Side-chain requirements of a minibinder against a PaaI family thioesterase

The site on this PaaI family thioesterase from Lolliginicoccus posed a problem of mixed chemistry. A helix presented nonpolar side chains among polar and charged ones, with loops on either side. A binder had to cover the greasy surface without stranding polar groups, which pay a price for leaving water unless they find a new partner.

The target sequence was: MPPIDTDQPRTRSIINAFIQQSIPAVPRLGIEVVELREGRAVSALPLEGNANHFGAMYAGSLFCAGELLAGVLVAPSFDFAAYYPTVKHLAIDYLRPARTDVLATAELDTTTLERMRADVTAQGRASWQLDVEITDTSGEIVATMSGECQVRSWT

The starting design, a helical minibinder of 79 residues, was: DIEDEIKYLFKELFRLMRGDDDKGEMKSEMRKYMKKLFKLLIELDEKEEEDDDDDDEEIVERIIEVIKEMIDYLKKRRQ

Predicted complex (target, then binder):
Amino acid sequence: MPPIDTDQPRTRSIINAFIQQSIPAVPRLGIEVVELREGRAVSALPLEGNANHFGAMYAGSLFCAGELLAGVLVAPSFDFAAYYPTVKHLAIDYLRPARTDVLATAELDTTTLERMRADVTAQGRASWQLDVEITDTSGEIVATMSGECQVRSWT
Amino acid sequence: DIEDEIKYLFKELFRLMRGDDDKGEMKSEMRKYMKKLFKLLIELDEKEEEDDDDDDEEIVERIIEVIKEMIDYLKKRRQ
Repeated sequence: MPPIDTDQPRTRSIINAFIQQSIPAVPRLGIEVVELREGRAVSALPLEGNANHFGAMYAGSLFCAGELLAGVLVAPSFDFAAYYPTVKHLAIDYLRPARTDVLATAELDTTTLERMRADVTAQGRASWQLDVEITDTSGEIVATMSGECQVRSWT
Repeated sequence: DIEDEIKYLFKELFRLMRGDDDKGEMKSEMRKYMKKLFKLLIELDEKEEEDDDDDDEEIVERIIEVIKEMIDYLKKRRQ
């Protein structure tokens, strides 16, 4: 199965249109998926419109940028006509104020994806760990997330 | 231009889905359409990556057709 690559401009535009229209909070916060391939997803969150009263990024917006990746990250690897993603638990650690636009990055290695496919085939579901790094424009990590997620069959 | 049309169609689609009272039969039918859309997106991604003699315009038009069919289905449910 070839990975979807959001560096392809038309494909990226259509994927973001789907996400933004299906989840109205996403465009209200200005969140955009800027990278999507098998095992890797990146979302962008602008500071403009998301600053708190001190001019730093609103903590809730940071959470939303990362939480979006729980579904987006597994989308290239699973047929979501047959399966859906869920979040069981997700925690965020705020390490320093974000005073620029940020990127939220999540990855899954090939071994984990292979195990997840086997679990889905055998049991109709797979559990997996989401880890997100949220970085500012200087590359500094401003927050990290970790959580327990699943991909589950509709039936 | 064509990207703007797709954005508008998705907006109309999700507006109609959120307004529909029957969540069982409608949801099952929408999953079938989503499967079609996902397959077309994979096909589009492959054609766009190749950048050879392939024409991705046809795939984009098929994506538009599927979204319009979903919208038409939801409108007919209200009749």

All structures and binding effects described here were predicted by computer, and none was measured at the bench.

In the starting model, the binder's first helix lay along target I14, A17, F18, Q21 and S22. Its second helix stretched from target W154 to the N-terminal loop, and its third reached target R10. A script chose the swaps, all of them in the binder. Each variant was compared with the baseline, the best design up to that point, and its swaps were kept only if it ranked better.

The variant R31L with M34F ranked about level with the starting design. Binder L31 kept the arginine's contact with target W154 and added A81, while binder F34 stayed on target F18 and added F80. Binder E49, however, came close to the like-charged target D5, which may have offset the extra packing.

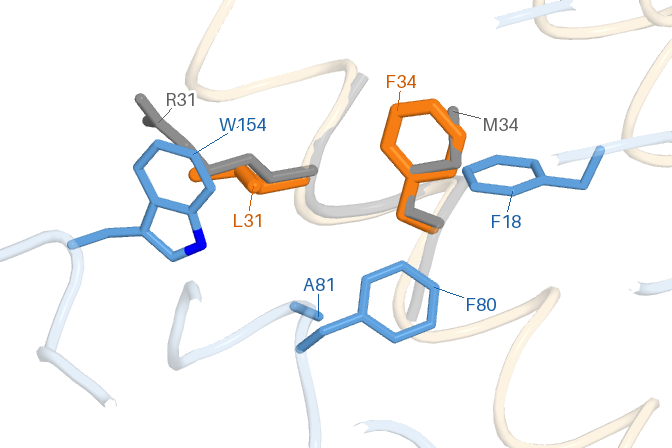
R31L and M34F near target F18, F80, A81 and W154, with old side chains in gray, new ones in orange and target residues in blue. Each close-up shows one of several predicted models, with close polar atoms joined by dashes; some don't hold up in repeat predictions, and the text doesn't count them.

Combining L44T with E57D gave a large predicted loss, and no reliable pose emerged. Both original residues had engaged target R10, the leucine by packing and the glutamate through a salt bridge. Shortening both may have loosened their hold on it, although threonine is also less suited to a helix than leucine.

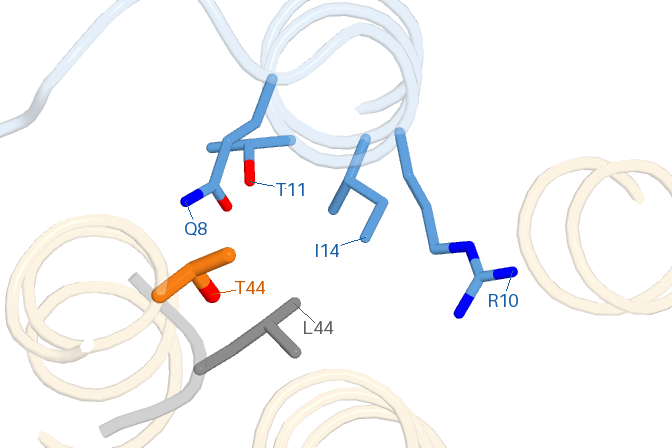
L44T beside target Q8, R10, T11 and I14.

With D45A and E46A, the design was predicted to bind worse. Binder D45 had packed against target I4 and T11 and hydrogen-bonded to the backbone of D5, whereas alanine only grazed T11. Binder position 46, previously without a steady partner, brushed target P2. Some contacts formed elsewhere, but binder E48 lost its bond to the backbone of target R10, suggesting a less secure fit at that end.

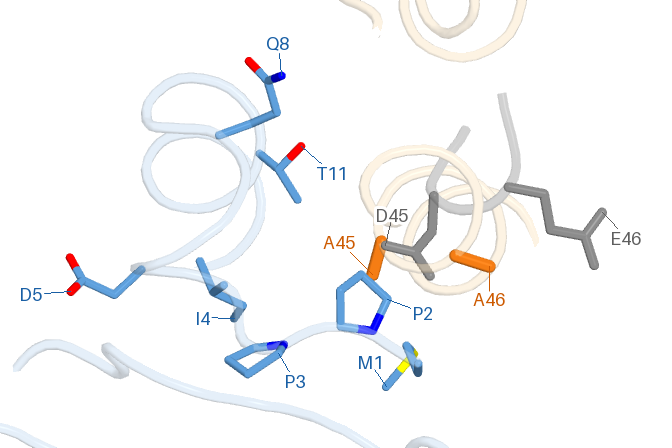
D45A and E46A beside target P2, I4, D5 and T11.

The set I6D, K7H, M34W and L44W ranked far worse and could not be placed with confidence. The original residues had touched target I14, A17, F18 and R10, respectively. A charge facing isoleucine or crowding by two tryptophans could each have been responsible.

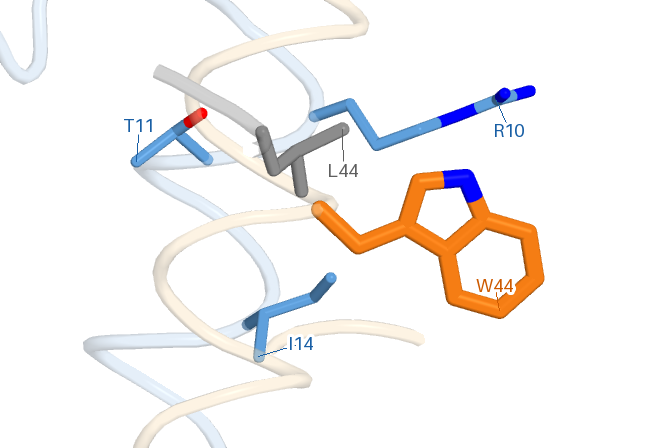
L44W near target R10, T11 and I14, with the variant laid onto the baseline pose.

F14L, R31V, K35F and L44Y together made a much poorer predicted binder, with no dependable pose. The swaps removed the ring of binder F14 from target F18, Q21 and S22, and altered the residues facing target W154, D79 and R10. No single cause could be separated out.

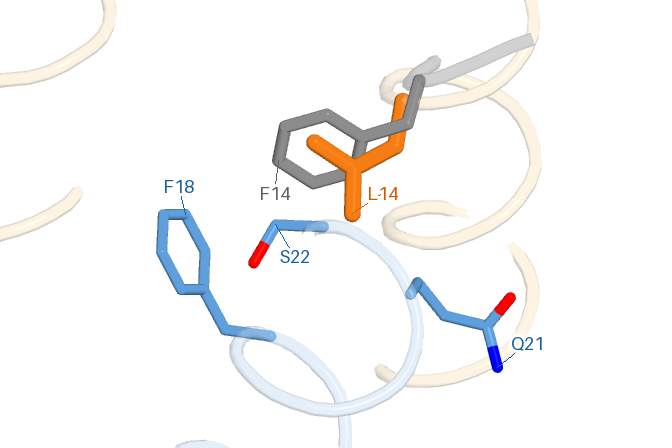
F14L near target F18, Q21 and S22, with the variant laid onto the baseline pose.

The pair D45V and E46Y left the ranking essentially unchanged. The pose shifted, with binder V45 now against target I15 and binder Y46 against target P76. The aspartate's bond to the target D5 backbone disappeared, as did that of binder E48 to the target R10 backbone, so new packing seemed roughly to balance lost polar contacts.

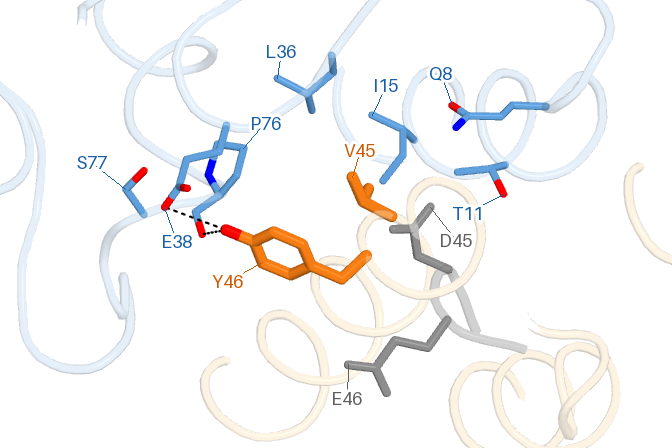
D45V and E46Y among target T11, I15, P76 and S77.

For F14Y with E49R, the predicted loss was large, and the binder's position became uncertain. Binder E49 had only skimmed target Q8, while binder F14 had packed on target F18, Q21 and S22. The added hydroxyl may have fitted poorly there, though the charge reversal could also have mattered.

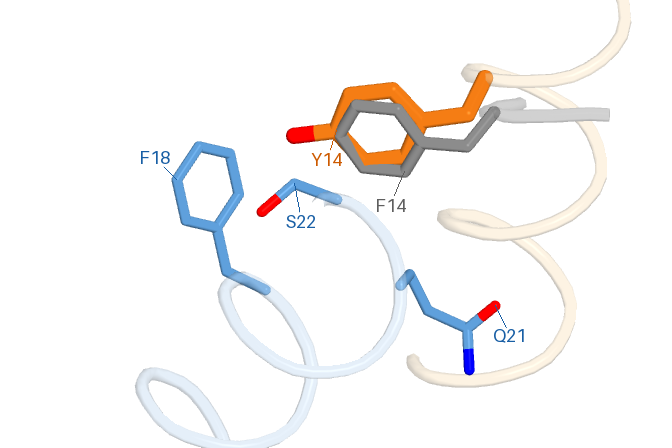
F14Y beside target F18, Q21 and S22.

A variant carrying F10M and L44A ranked far worse and yielded no trustworthy complex. Binder F10 had spread across target A17, F18 and Q21. Flexible methionine probably replaced that flat surface poorly, and alanine offered little of the leucine's reach toward target R10.

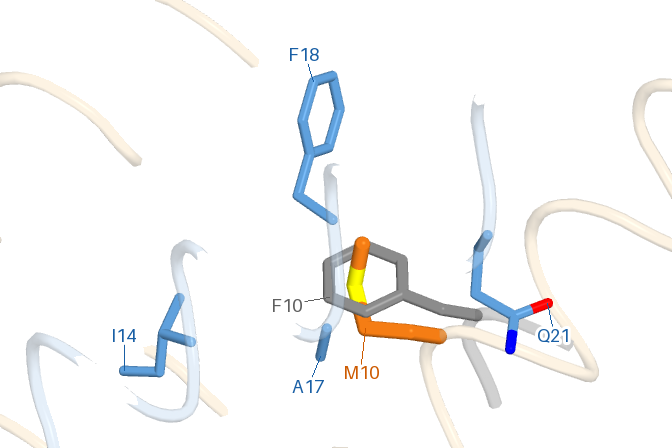
F10M beside target I14, A17, F18 and Q21.

F14L, L41V, E49D and D56N were together predicted to bind much worse, without a settled pose. Binder E49 and D56 had made only glancing contacts. The likelier cause was the shrinking of binder F14 and L41, which had covered target F18 and I14, respectively.

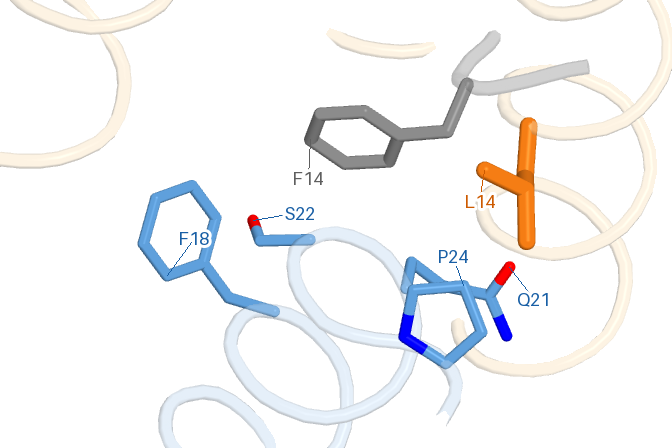
F14L near target F18, Q21, S22 and P24.

Pairing F14M with E48M brought a large predicted loss and no credible placement. Binder E48 had hydrogen-bonded to the backbone of target R10 and T11 and to the T11 side chain. A carboxylate suits the exposed backbone NH groups at the start of a helix, and methionine is a poor substitute. The ring at binder position 14 was removed too, so the effects were confounded.

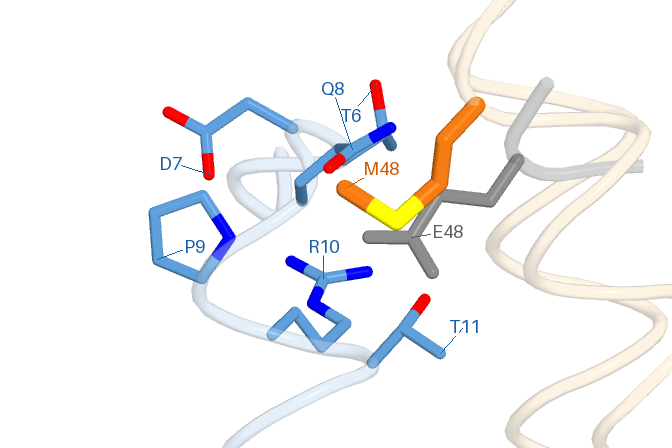
E48M beside target Q8, P9, R10 and T11.

The combination of D45A and D56V ranked far better and became the baseline. Binder A45 gave up the aspartate's bond to target D5, but packed on target P2, I4 and T11 and made a backbone hydrogen bond to T11. Farther along, binder K35 formed a salt bridge with target D79, and binder R31 bonded to the backbone of target A81. Binder V56, like the aspartate before it, hardly touched target R10. A small neutral residue may have let the N-terminal loop settle closer, but D45A had ranked worse alongside E46A, so it could not take the credit alone.

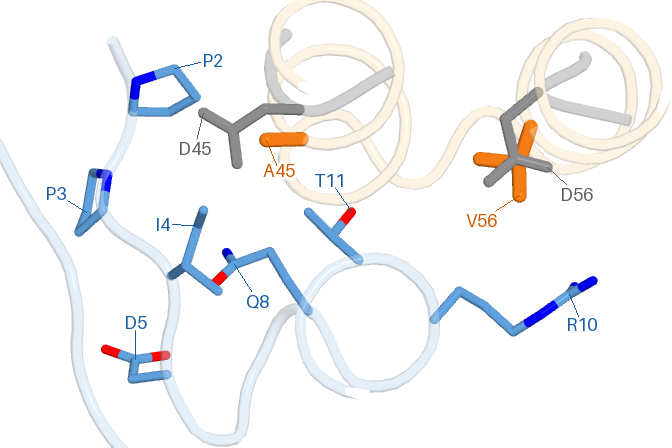
D45A and D56V near target P2, I4, D5, R10 and T11.

Adding I6V, K7R, L41I and E57D produced a predicted gain, and all four were carried forward. Binder K7 had by then only brushed target A17 and Q21, whereas the longer arginine packed on both and hydrogen-bonded to target Q20. Binder V6 stayed on target I14, binder I41 on target I14 and I15, and binder D57 kept the salt bridge to target R10. Binder V56 and V60 gained packing on target R10 and I14, respectively, although binder A45 lost its backbone bond. The arginine was a plausible contributor but was not tested alone. E57D was evidently tolerable here, casting more suspicion on L44T in their earlier pairing.

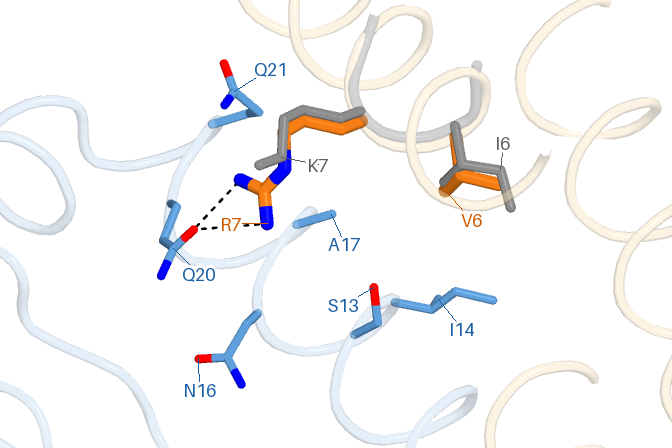
K7R and I6V beside target I14, A17, Q20 and Q21.

Against this baseline, R31L with F38N was a poorer predicted binder. Leucine kept the packing on target A81 and W154 but could not form the arginine's bond to the A81 backbone. Binder N38 left target F18, as did binder L37. Since R31L had earlier been part of a neutral variant, uncovering F18 seemed the likelier cause, though the arginine now had a bond to lose.

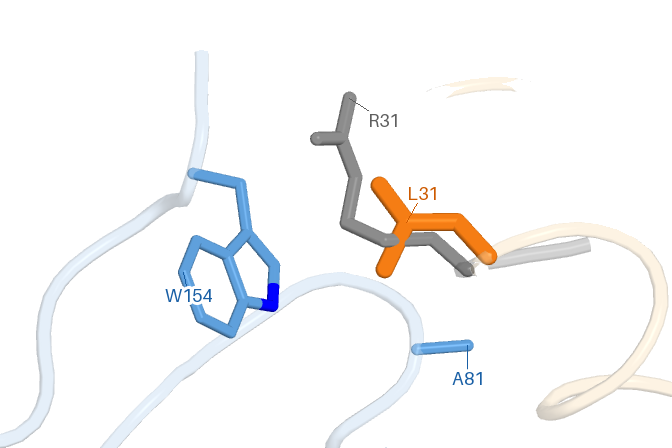
R31L beside target A81 and W154.

The swaps E3R, R7L, F10A and K11R ranked far worse. Binder position 3 lost its salt bridge to target R10, and position 7 its bond to target Q20, while position 11 stayed on target Q21. Binder A10 reached only target Q21, and binder M34 and F38 also came off target F18. This suggested that the ring of binder F10 had supported a wider nonpolar cluster.

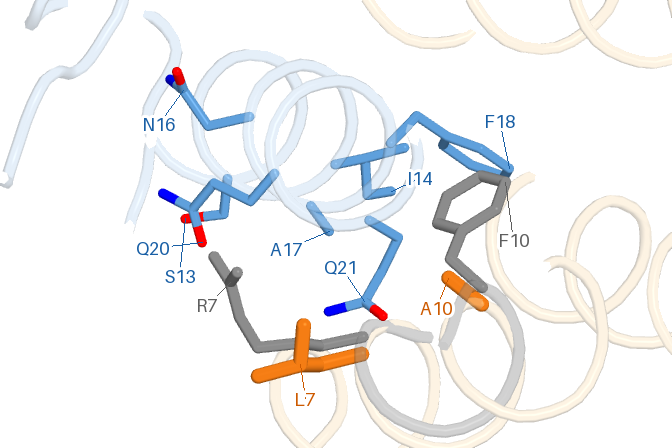
R7L and F10A beside target A17, F18, Q20 and Q21.

R7P with E48S was predicted to bind far worse. Binder P7 touched only target A17, and proline tends to disrupt a helix. Binder S48 retained a hydrogen bond to target T11 but lost both bonds to the target backbone, presumably because it was too short.

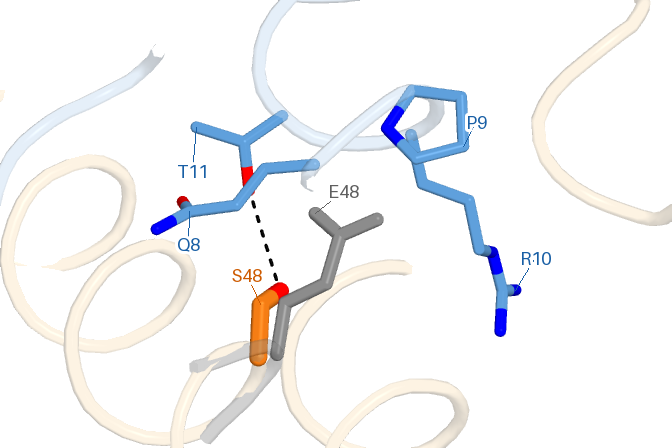
E48S beside target Q8, P9, R10 and T11.

A variant with R31H and A45E incurred a large predicted loss. Binder H31 preserved the bond to the target A81 backbone and the packing on W154. Binder E45 lost the alanine's contacts with target P2 and I4 and brought a negative charge close to target D5, making repulsion the more plausible explanation.

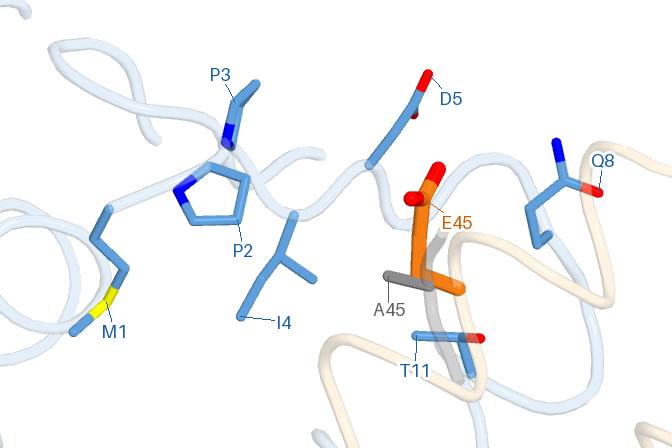
A45E near target P2, I4, D5, Q8 and T11.

Together, M34F, L44R, E48H and E49L ranked far worse, leaving no convincing pose. M34F had been tolerated earlier, and binder E49 made only slight contacts. More probably, histidine failed to reproduce the bonds of binder E48, or arginine at binder position 44, where leucine had packed on target T11, sat badly near the positive target R10.

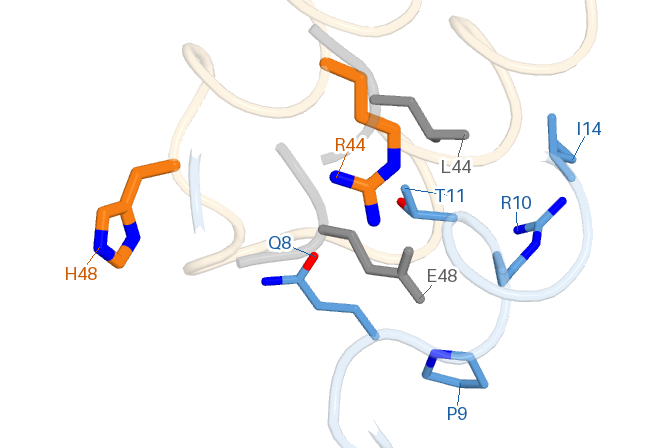
E48H and L44R near target R10, T11 and I14, with the variant laid onto the baseline pose.

K11R, L37A, F38L and E48M gave a much poorer predicted binder whose pose was unresolved. Binder K11 had touched target Q21, and its swap was conservative. The others reduced two side chains covering target F18 and removed the carboxylate bonded to target R10 and T11, probably weakening both regions at once.

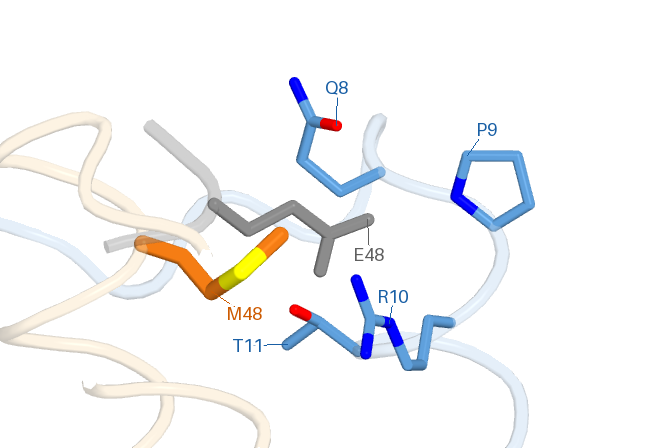
E48M near target Q8, P9, R10 and T11.

With F10Y, K11H, F14D and L37R, the design ranked far worse and had no reliable placement. Binder K11 had rested on target Q21, and the other three on target F18. Surrounding that nonpolar ring with a hydroxyl and two charges would be expected to make its burial costly.

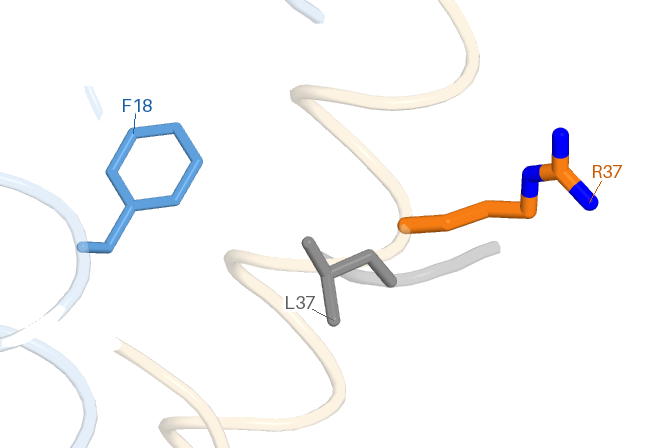
L37R beside target F18, with the variant laid onto the baseline pose.

The best design overall therefore carried I6V, K7R, L41I, D45A, D56V and E57D. It ranked far better than the starting design, and its interface was predicted with confidence.

Its sequence was: DIEDEVRYLFKELFRLMRGDDDKGEMKSEMRKYMKKLFKLIIELAEKEEEDDDDDVDEIVERIIEVIKEMIDYLKKRRQ

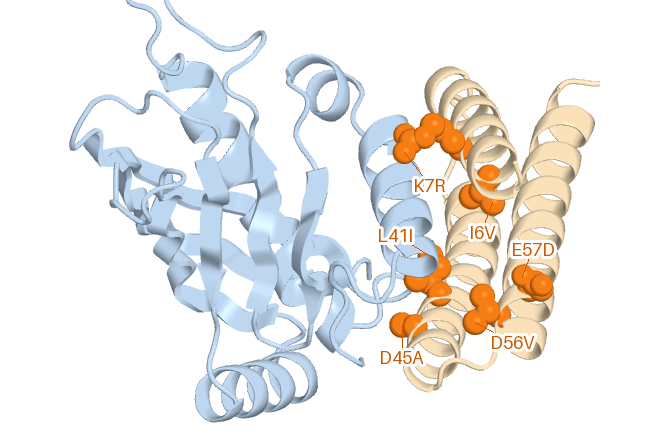
The final complex, with the target in pale blue, the binder in pale orange and side chains that differ from the start as orange spheres.

Because every variant combined swaps, the preferences at single positions remained inferences. The predictions favored a nonpolar cover for target F18, made of binder F10, F14, M34, L37 and F38, with aliphatic residues at binder positions 6, 41 and 60 against target I14. They favored glutamate at binder position 48 for the backbone of target R10 and T11, flanked by leucine at 44 and, in combination with valine at 56, alanine at 45. Around the edge, they favored acids at binder positions 3 and 57 for target R10, arginines at 7 and 31 for target Q20 and the A81 backbone, and lysine at 35 for target D79. Every variant that replaced binder F10, F14, L44 or E48 ranked far worse. The predictions also argued against smaller or polar residues over target F18, proline within the first helix, and a glutamate close to target D5.